User: The target is a tail fiber assembly protein from Enterobacteriaceae.

Target sequence: MINFKKFTSYTPDEDKSELVEAGVVFLRDENGNDWYECQKFFHENTIKIVYDSDNIVVSISNDVSTLWPVGASVAEIEILPEGVDINGNWMFDGKNVVERVRTADELKAMAESRRTG

Starting minibinder: SYNDIRSPEDLLRRIAEDLLKMIEEIREGKVAYLAGQGGFKRDGIEFEVELIVEKDDDGEIVARIIVYAENGDEELEEELLEELEEFLEELESQ

Folding the sequences together gives this model.
Amino acid sequence: MINFKKFTSYTPDEDKSELVEAGVVFLRDENGNDWYECQKFFHENTIKIVYDSDNIVVSISNDVSTLWPVGASVAEIEILPEGVDINGNWMFDGKNVVERVRTADELKAMAESRRTG
Amino acid sequence: SYNDIRSPEDLLRRIAEDLLKMIEEIREGKVAYLAGQGGFKRDGIEFEVELIVEKDDDGEIVARIIVYAENGDEELEEELLEELEEFLEELESQ
Repeated sequence: MINFKKFTSYTPDEDKSELVEAGVVFLRDENGNDWYECQKFFHENTIKIVYDSDNIVVSISNDVSTLWPVGASVAEIEILPEGVDINGNWMFDGKNVVERVRTADELKAMAESRRTG
Repeated sequence: SYNDIRSPEDLLRRIAEDLLKMIEEIREGKVAYLAGQGGFKRDGIEFEVELIVEKDDDGEIVARIIVYAENGDEELEEELLEELEEFLEELESQ
């Protein structure tokens, strides 16, 4: 299963300087895989999801080239539940997109994180 | 692929193409989700592009594009948004 985690921006090698000058921002995942090179591994007719550090699904597309996963992760899945949205109600559990059930502990942790900024 | 990008104009046109494709997919019901948080850099400033999708009172899909500058420069945000909208209009007229 394709799952590239924790993309952050980086400065690429000099052979990419023309793209950087044109404004392309380069991303690499936690293992150093470049986002634009990662796109080649995704299948054409599958669902691609972007999920954040809390595993909340924030973007979904059939075309990986339309996604921008800065500060986030990208996975390929086969099945998308009916009624899924990107309004914070759905999460990725490492295999499937599932409806989010917020626990009191999660709500407390989220509130504390927002207060410290 | 981004290998065809030679200039800031080429990059912005590609972002507009991606946004239009996402809007069409949402309108067709193939993928009914917000997508396309595009990032790019111009004059040392990083920008983010968001596609916001909603339904109007008639049930029609309405897509809005927002540009955010990392430095909060609203004039630059508006300028780049206008450039994106010009490319979108050009692409839609084809």

Expert: Every structure here is computed, and each verdict on binding is a prediction from a modeled interface, not a measurement.

User: What does V31F+G36A do to the starting design?

Expert: It scores about level, so the start remains the template. In a binder loop, Phe31 keeps valine's contact with target Asn62 and also reaches Leu80. On the first strand, Ala36 rests against target Thr66, which glycine only grazes. Binder Glu25 gains a hydrogen bond to target Asn62, while binder Met22 leaves Thr66.

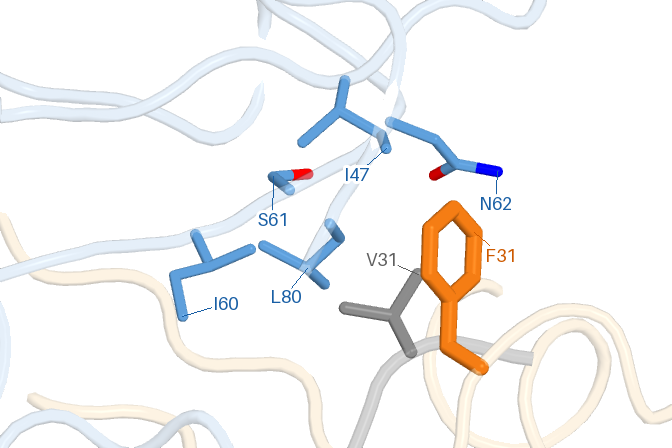
V31F near target Asn62 and Leu80, with the old side chain gray, the new one orange and target residues blue. Each close-up shows one of several predicted models, with close polar atoms joined by dashes; the description keeps to bonds found in a majority of the models.

User: And Q37E+G38A, on the first strand?

Expert: This variant scores far below the template and has no reliable pose. Binder Gln37 lies against target Trp68, with Gly38 just reaching it. A negative charge or a new methyl may fit poorly beside that ring, but the two effects can't be separated.

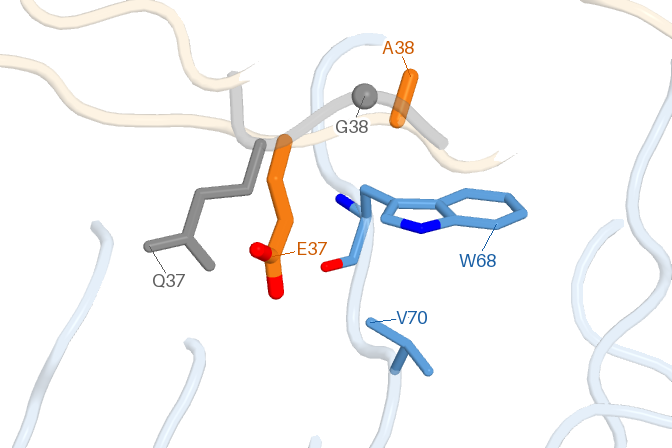
Q37E+G38A laid onto the template's pose, beside target Trp68 and Val70.

User: What about Y2T+Y33R?

Expert: It is much less likely to bind, by the model, which cannot place it with confidence. Both binder tyrosines sit in loops, Tyr2 against target Tyr36 and Tyr33 against target Val84 and Asp85. Small threonine and charged arginine probably cannot replace those broad aromatic surfaces.

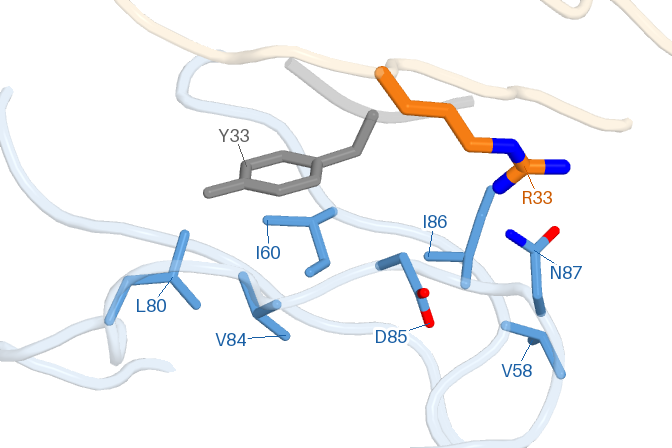
Y33R laid onto the template's pose, near target Val84, Asp85 and Ile86.

User: How does P8K+Y33H fare?

Expert: It is a predicted loss, with an uncertain pose. Binder Pro8, in the first helix, touches target Ala22, and lysine brings a charge to that nonpolar contact. Histidine offers target Val84 a smaller, more polar ring than Tyr33 does. Either could be responsible.

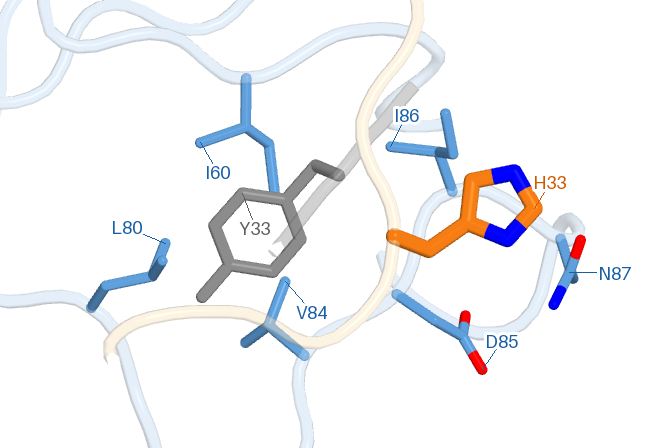
Y33H near target Val84, Asp85 and Ile86.

User: What happens with P8V+G38Q?

Expert: The pair is expected to enhance affinity greatly and becomes the template. Where proline simply rests on target Ala22, Val8 makes a backbone hydrogen bond to it, plausibly because valine has the amide hydrogen that proline lacks. Gln38 lightly reaches target Tyr36 and Ser65 as well as Trp68.

Elsewhere, binder Glu25 hydrogen-bonds to target Asn62, Tyr33 bonds to the backbone of target Ile86, and Glu48 meets target Trp68, while Met22 loses target Thr66. Neither mutation can take sole credit.

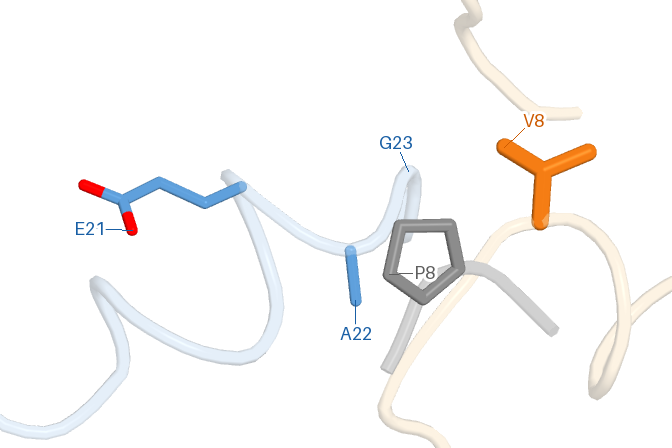
P8V beside target Glu21, Ala22 and Gly23.

User: How about R6N+E25Y?

Expert: The variant is computed to be strongly unfavorable, and no dependable pose emerges. Binder Arg6, in the opening loop, hardly contacts target Ala22, whereas Glu25 in the first helix hydrogen-bonds to target Asn62. Replacing that carboxylate with a bulky ring is the likelier cause, though it isn't isolated.

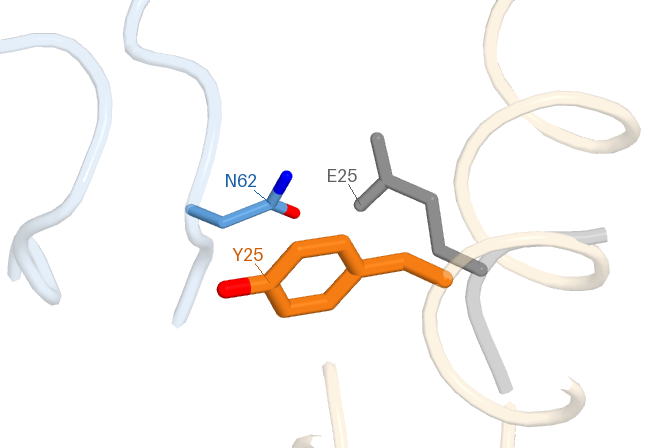
E25Y beside target Asn62.

User: What comes of I5V+Q38L?

Expert: A large predicted loss, with no clear placement on the target. Binder Ile5, in the opening loop, leans on target Val24, and the shorter valine may not reach as well. Leucine also removes the amide that Gln38 holds near target Tyr36, Ser65 and Trp68.

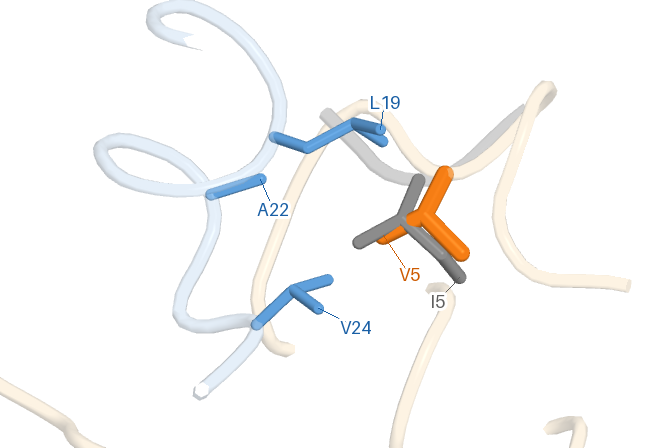
I5V near target Leu19, Ala22 and Val24.

User: And Q38V alone?

Expert: It scores far below the template and loses its reliable pose. Binder Gln38 only brushes target Tyr36, Ser65 and Trp68, so contacts hardly explain the size of the drop. Perhaps the site suits a long, flexible polar side chain better than one branched close to the backbone.

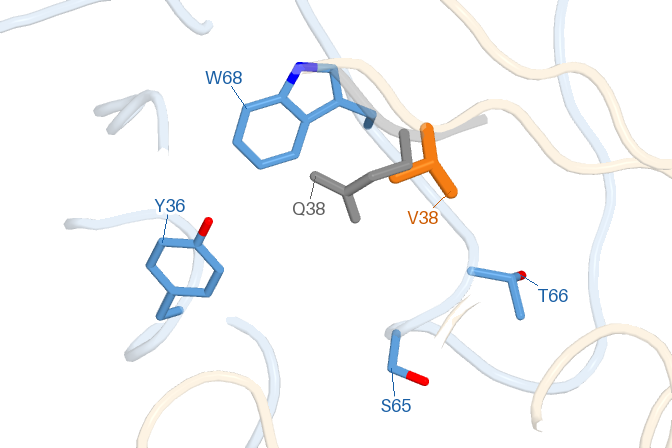
Q38V near target Tyr36, Ser65 and Trp68.

User: What does G36A do by itself?

Expert: It is a large predicted gain, and it is carried into the template. Binder Gly36 skims target Ser59, Ile60, Thr66 and Leu67, while alanine settles against Thr66. Next door, binder Gln37 trades its packing against target Trp68 for a backbone hydrogen bond to it. The methyl probably fills a small gap and steadies the strand. The same mutation brings no net gain alongside V31F in the starting design, so context appears to matter.

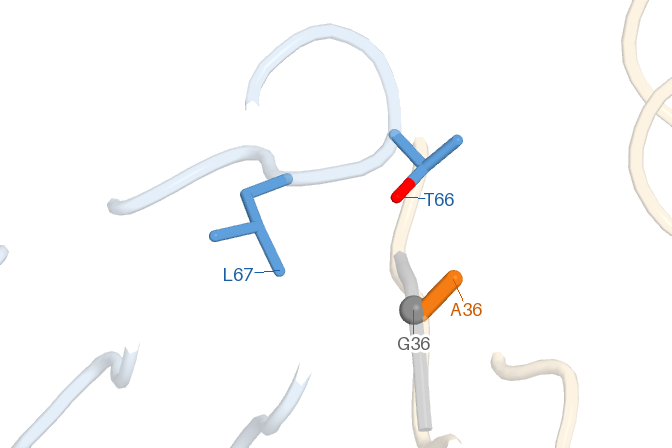
G36A beside target Thr66 and Leu67.

User: What about V31F+Q38A?

Expert: This variant is far less likely to bind, by the model, and its pose is unresolved. Binder Val31 has only slight contact with target Ile47 and Asn62, as does Gln38 with Ser65 and Trp68. Phe31 appears earlier in a neutral variant, so suspicion falls on losing the glutamine.

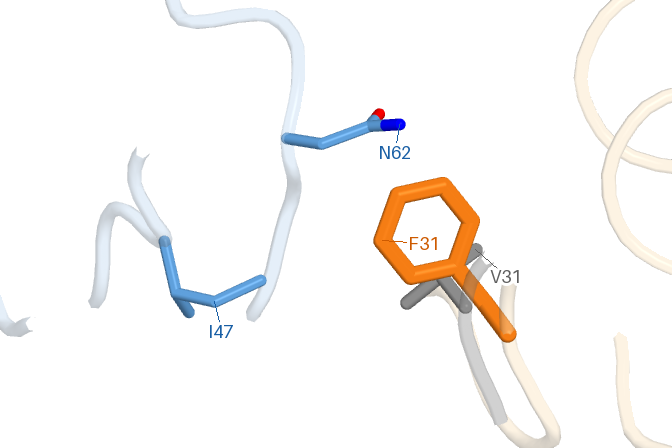
V31F laid onto the template's pose, near target Ile47 and Asn62.

User: How does V31Q+Q37S compare?

Expert: It scores above the template and replaces it. Binder Gln31 lies against target Asn62, which valine only grazes. Ser37 keeps the backbone hydrogen bonds that glutamine makes to target Thr66 and Trp68, so that strand position doesn't seem to need a long side chain. This pair alone can't show which mutation helps.

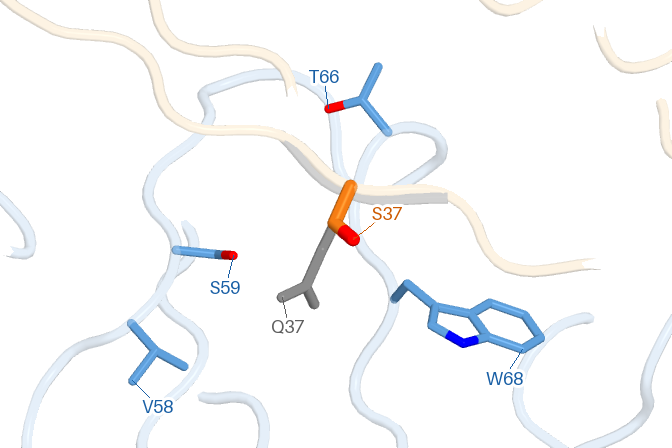
Q37S near target Ser59, Thr66 and Trp68.

User: And F40Q+K41N?

Expert: It is expected to reduce affinity sharply, and the model finds no convincing pose. On the first strand, binder Phe40 lightly touches target Gly23 and Val25, and Lys41 makes a backbone hydrogen bond to Gly23. Asparagine could in principle keep that bond, but it favors strands less, and losing phenylalanine may weaken the binder's own packing.

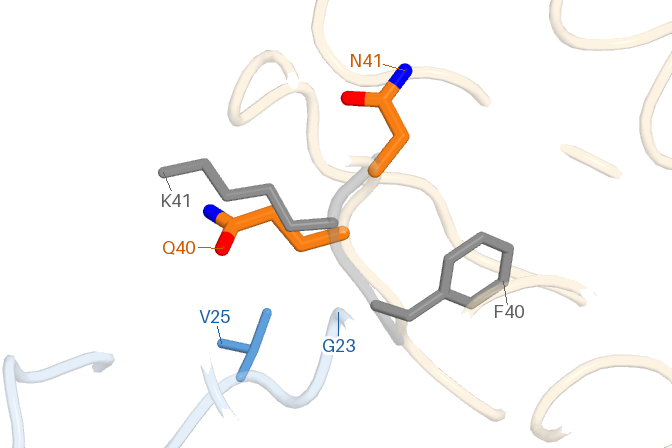
F40Q+K41N laid onto the template's pose, beside target Gly23 and Val25.

User: What is the effect of A36D?

Expert: It is computed to be highly unfavorable, leaving no trustworthy pose. Binder Ala36 fits against target Thr66. Aspartate probably forces a larger, charged group into a space suited to a methyl, with the target's own Asp63 nearby.

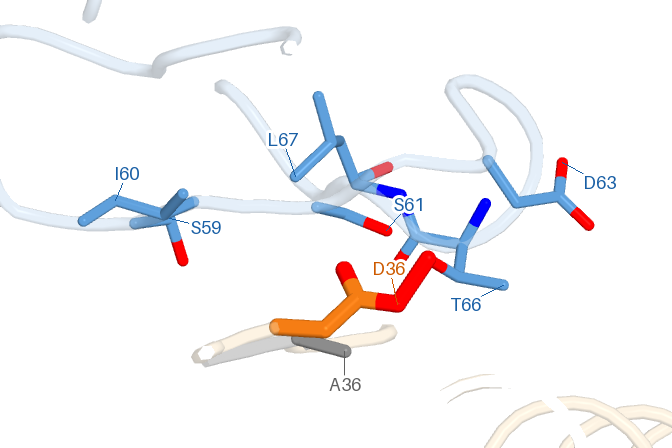
A36D among target Ser59, Asp63, Thr66 and Leu67.

User: What about A35N, next to it?

Expert: The variant scores far below the template. Binder Ala35 pairs backbone to backbone with target Ile60 and touches Ile86. Asn35 still touches Ile86, bonds to the Ile60 backbone and adds a hydrogen bond to target Ser59. However, binder Gln31 leaves target Asn62, and Tyr33 loses both its packing on Ile60 and its bond to Ile86. The larger side chain seems to dislodge the neighboring loop, costing more than the new bond returns.

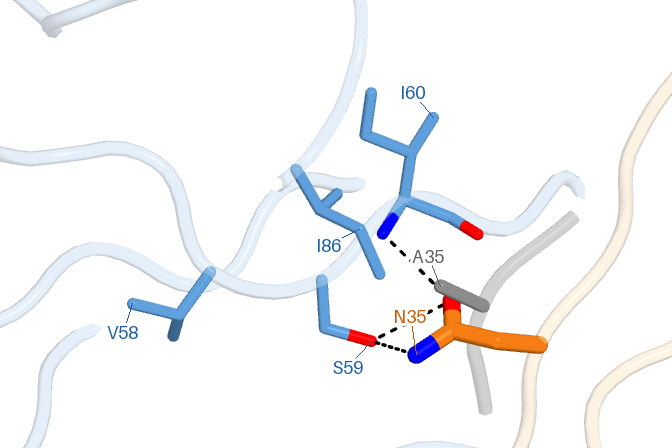
A35N among target Ser59, Ile60 and Ile86.

User: How does Q38N+F40I do?

Expert: The result is a large predicted loss. Binder Asn38 still grazes target Trp68 but falls short of Tyr36 and Ser65, while Ile40 keeps phenylalanine's light contacts with target Gly23 and Val25. Binder Leu11 gains target Val24, and Ser37 and Glu46 gain interactions with Trp68, but Tyr2 loses target Phe26 and Ile5 loses Val24. That suggests the opening loop shifts, though either mutation could cause it.

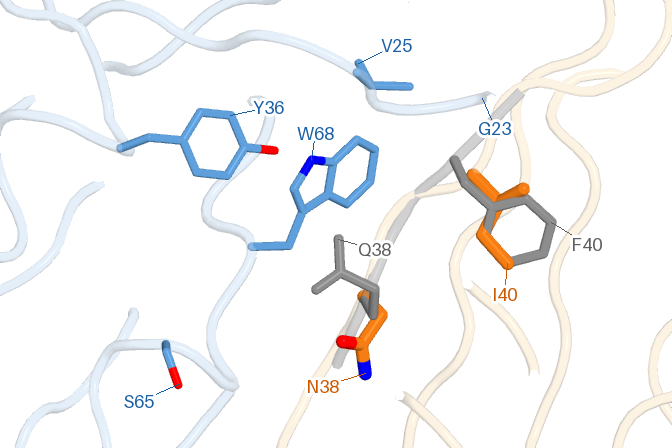
Q38N+F40I near target Gly23, Val25, Tyr36, Ser65 and Trp68.

User: And A35G+I52E?

Expert: By the model, binding is much less likely, and the pose is in doubt. Binder Ala35 and Ile52, on the first and second strands, both contact target Ile86. Glycine removes a methyl and may loosen the pairing with target Ile60, while glutamate puts a charge against a hydrophobic side chain.

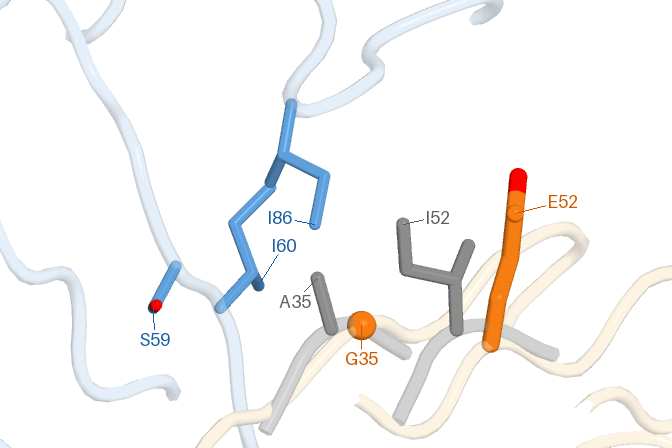
A35G+I52E near target Ser59, Ile60 and Ile86.

User: What does E50K+I52V do?

Expert: Predicted affinity is essentially unchanged, and the template stays. On the second strand, binder Glu50 skims target Val58 and Ile86, whereas Lys50 hydrogen-bonds to the Val58 backbone. Val52 remains hydrophobic but makes less contact with Ile86 than isoleucine does. The effects may cancel, or both may be minor.

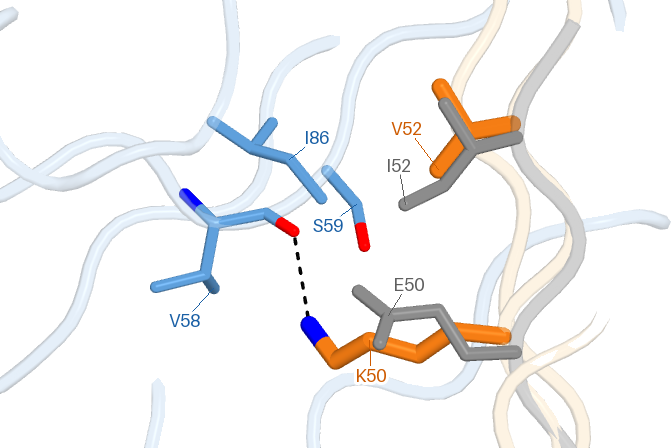
E50K+I52V near target Val58, Ser59 and Ile86.

User: What about reverting with Q31V?

Expert: It scores about the same, so Gln31 is kept. Binder Val31 only brushes target Ile47 and Asn62, giving up glutamine's closer contact with Asn62 at no clear cost. This suggests that Q37S supplies most of the predicted gain from V31Q+Q37S.

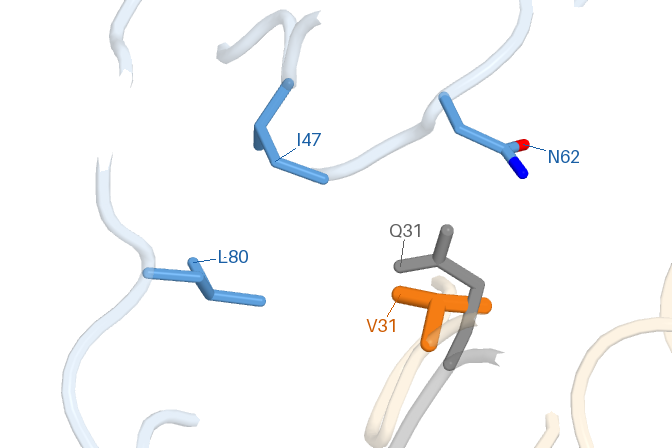
Q31V near target Ile47, Asn62 and Leu80.

User: And S7G?

Expert: It is computed to be neutral, leaving the template as it is. In the binder's opening loop, serine and glycine both make only glancing contact with target Ala22, so the hydroxyl appears to contribute little.

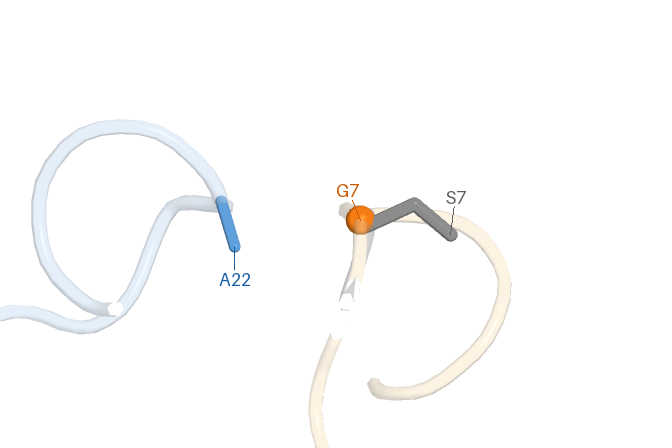
S7G beside target Ala22.

User: Which design is best overall, and what does this target want?

Expert: The best carries P8V+V31Q+G36A+Q37S+G38Q. It scores far above the start, with a confidently predicted interface.

Final sequence: SYNDIRSVEDLLRRIAEDLLKMIEEIREGKQAYLAASQGFKRDGIEFEVELIVEKDDDGEIVARIIVYAENGDEELEEELLEELEEFLEELESQ

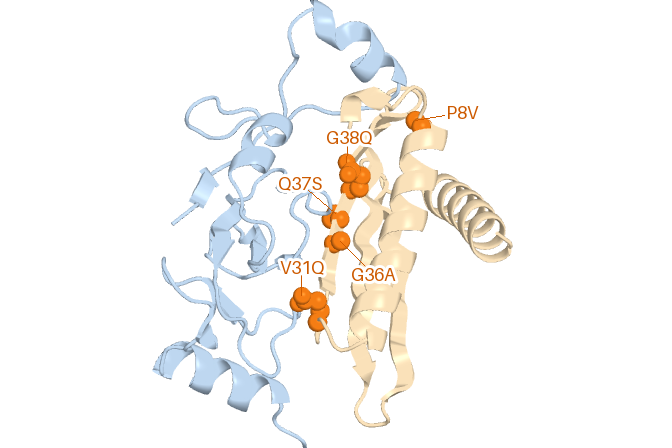
The final complex, with the target pale blue, the binder pale orange and side chains that differ from the start as orange spheres.

The predictions favor a binder strand held by backbone hydrogen bonds: Ala35 to target Ile60, Ser37 to target Thr66 and Trp68, and Lys41 to target Gly23. Small side chains suit binder positions 35 to 37, with alanine at 35 and 36 and serine at 37. Glutamine is preferred at 38 despite its light contacts.

Around that strand, the favored design covers target Ile86 with Tyr33, Ala35 and the hydrophobic Ile52. Binder Tyr2 lies against target Leu19, Phe26 and Tyr36, Ile5 meets Val24, and Val8 offers its backbone to Ala22. Polar helix residues complete the interface, with binder Glu25 bonding to target Asn62 and Lys21 forming a salt bridge with target Asp63. Support for these outer positions comes from paired mutations or contacts alone, so it is less certain.

Binder positions 7 and 31, and probably 50, tolerate the changes tried. The predictions argue against asparagine at 35, aspartate at 36 and valine at 38. More tentatively, they disfavor other replacements of Gln38, loss of the aromatic residues at 2, 33 and 40, and a charge at 52.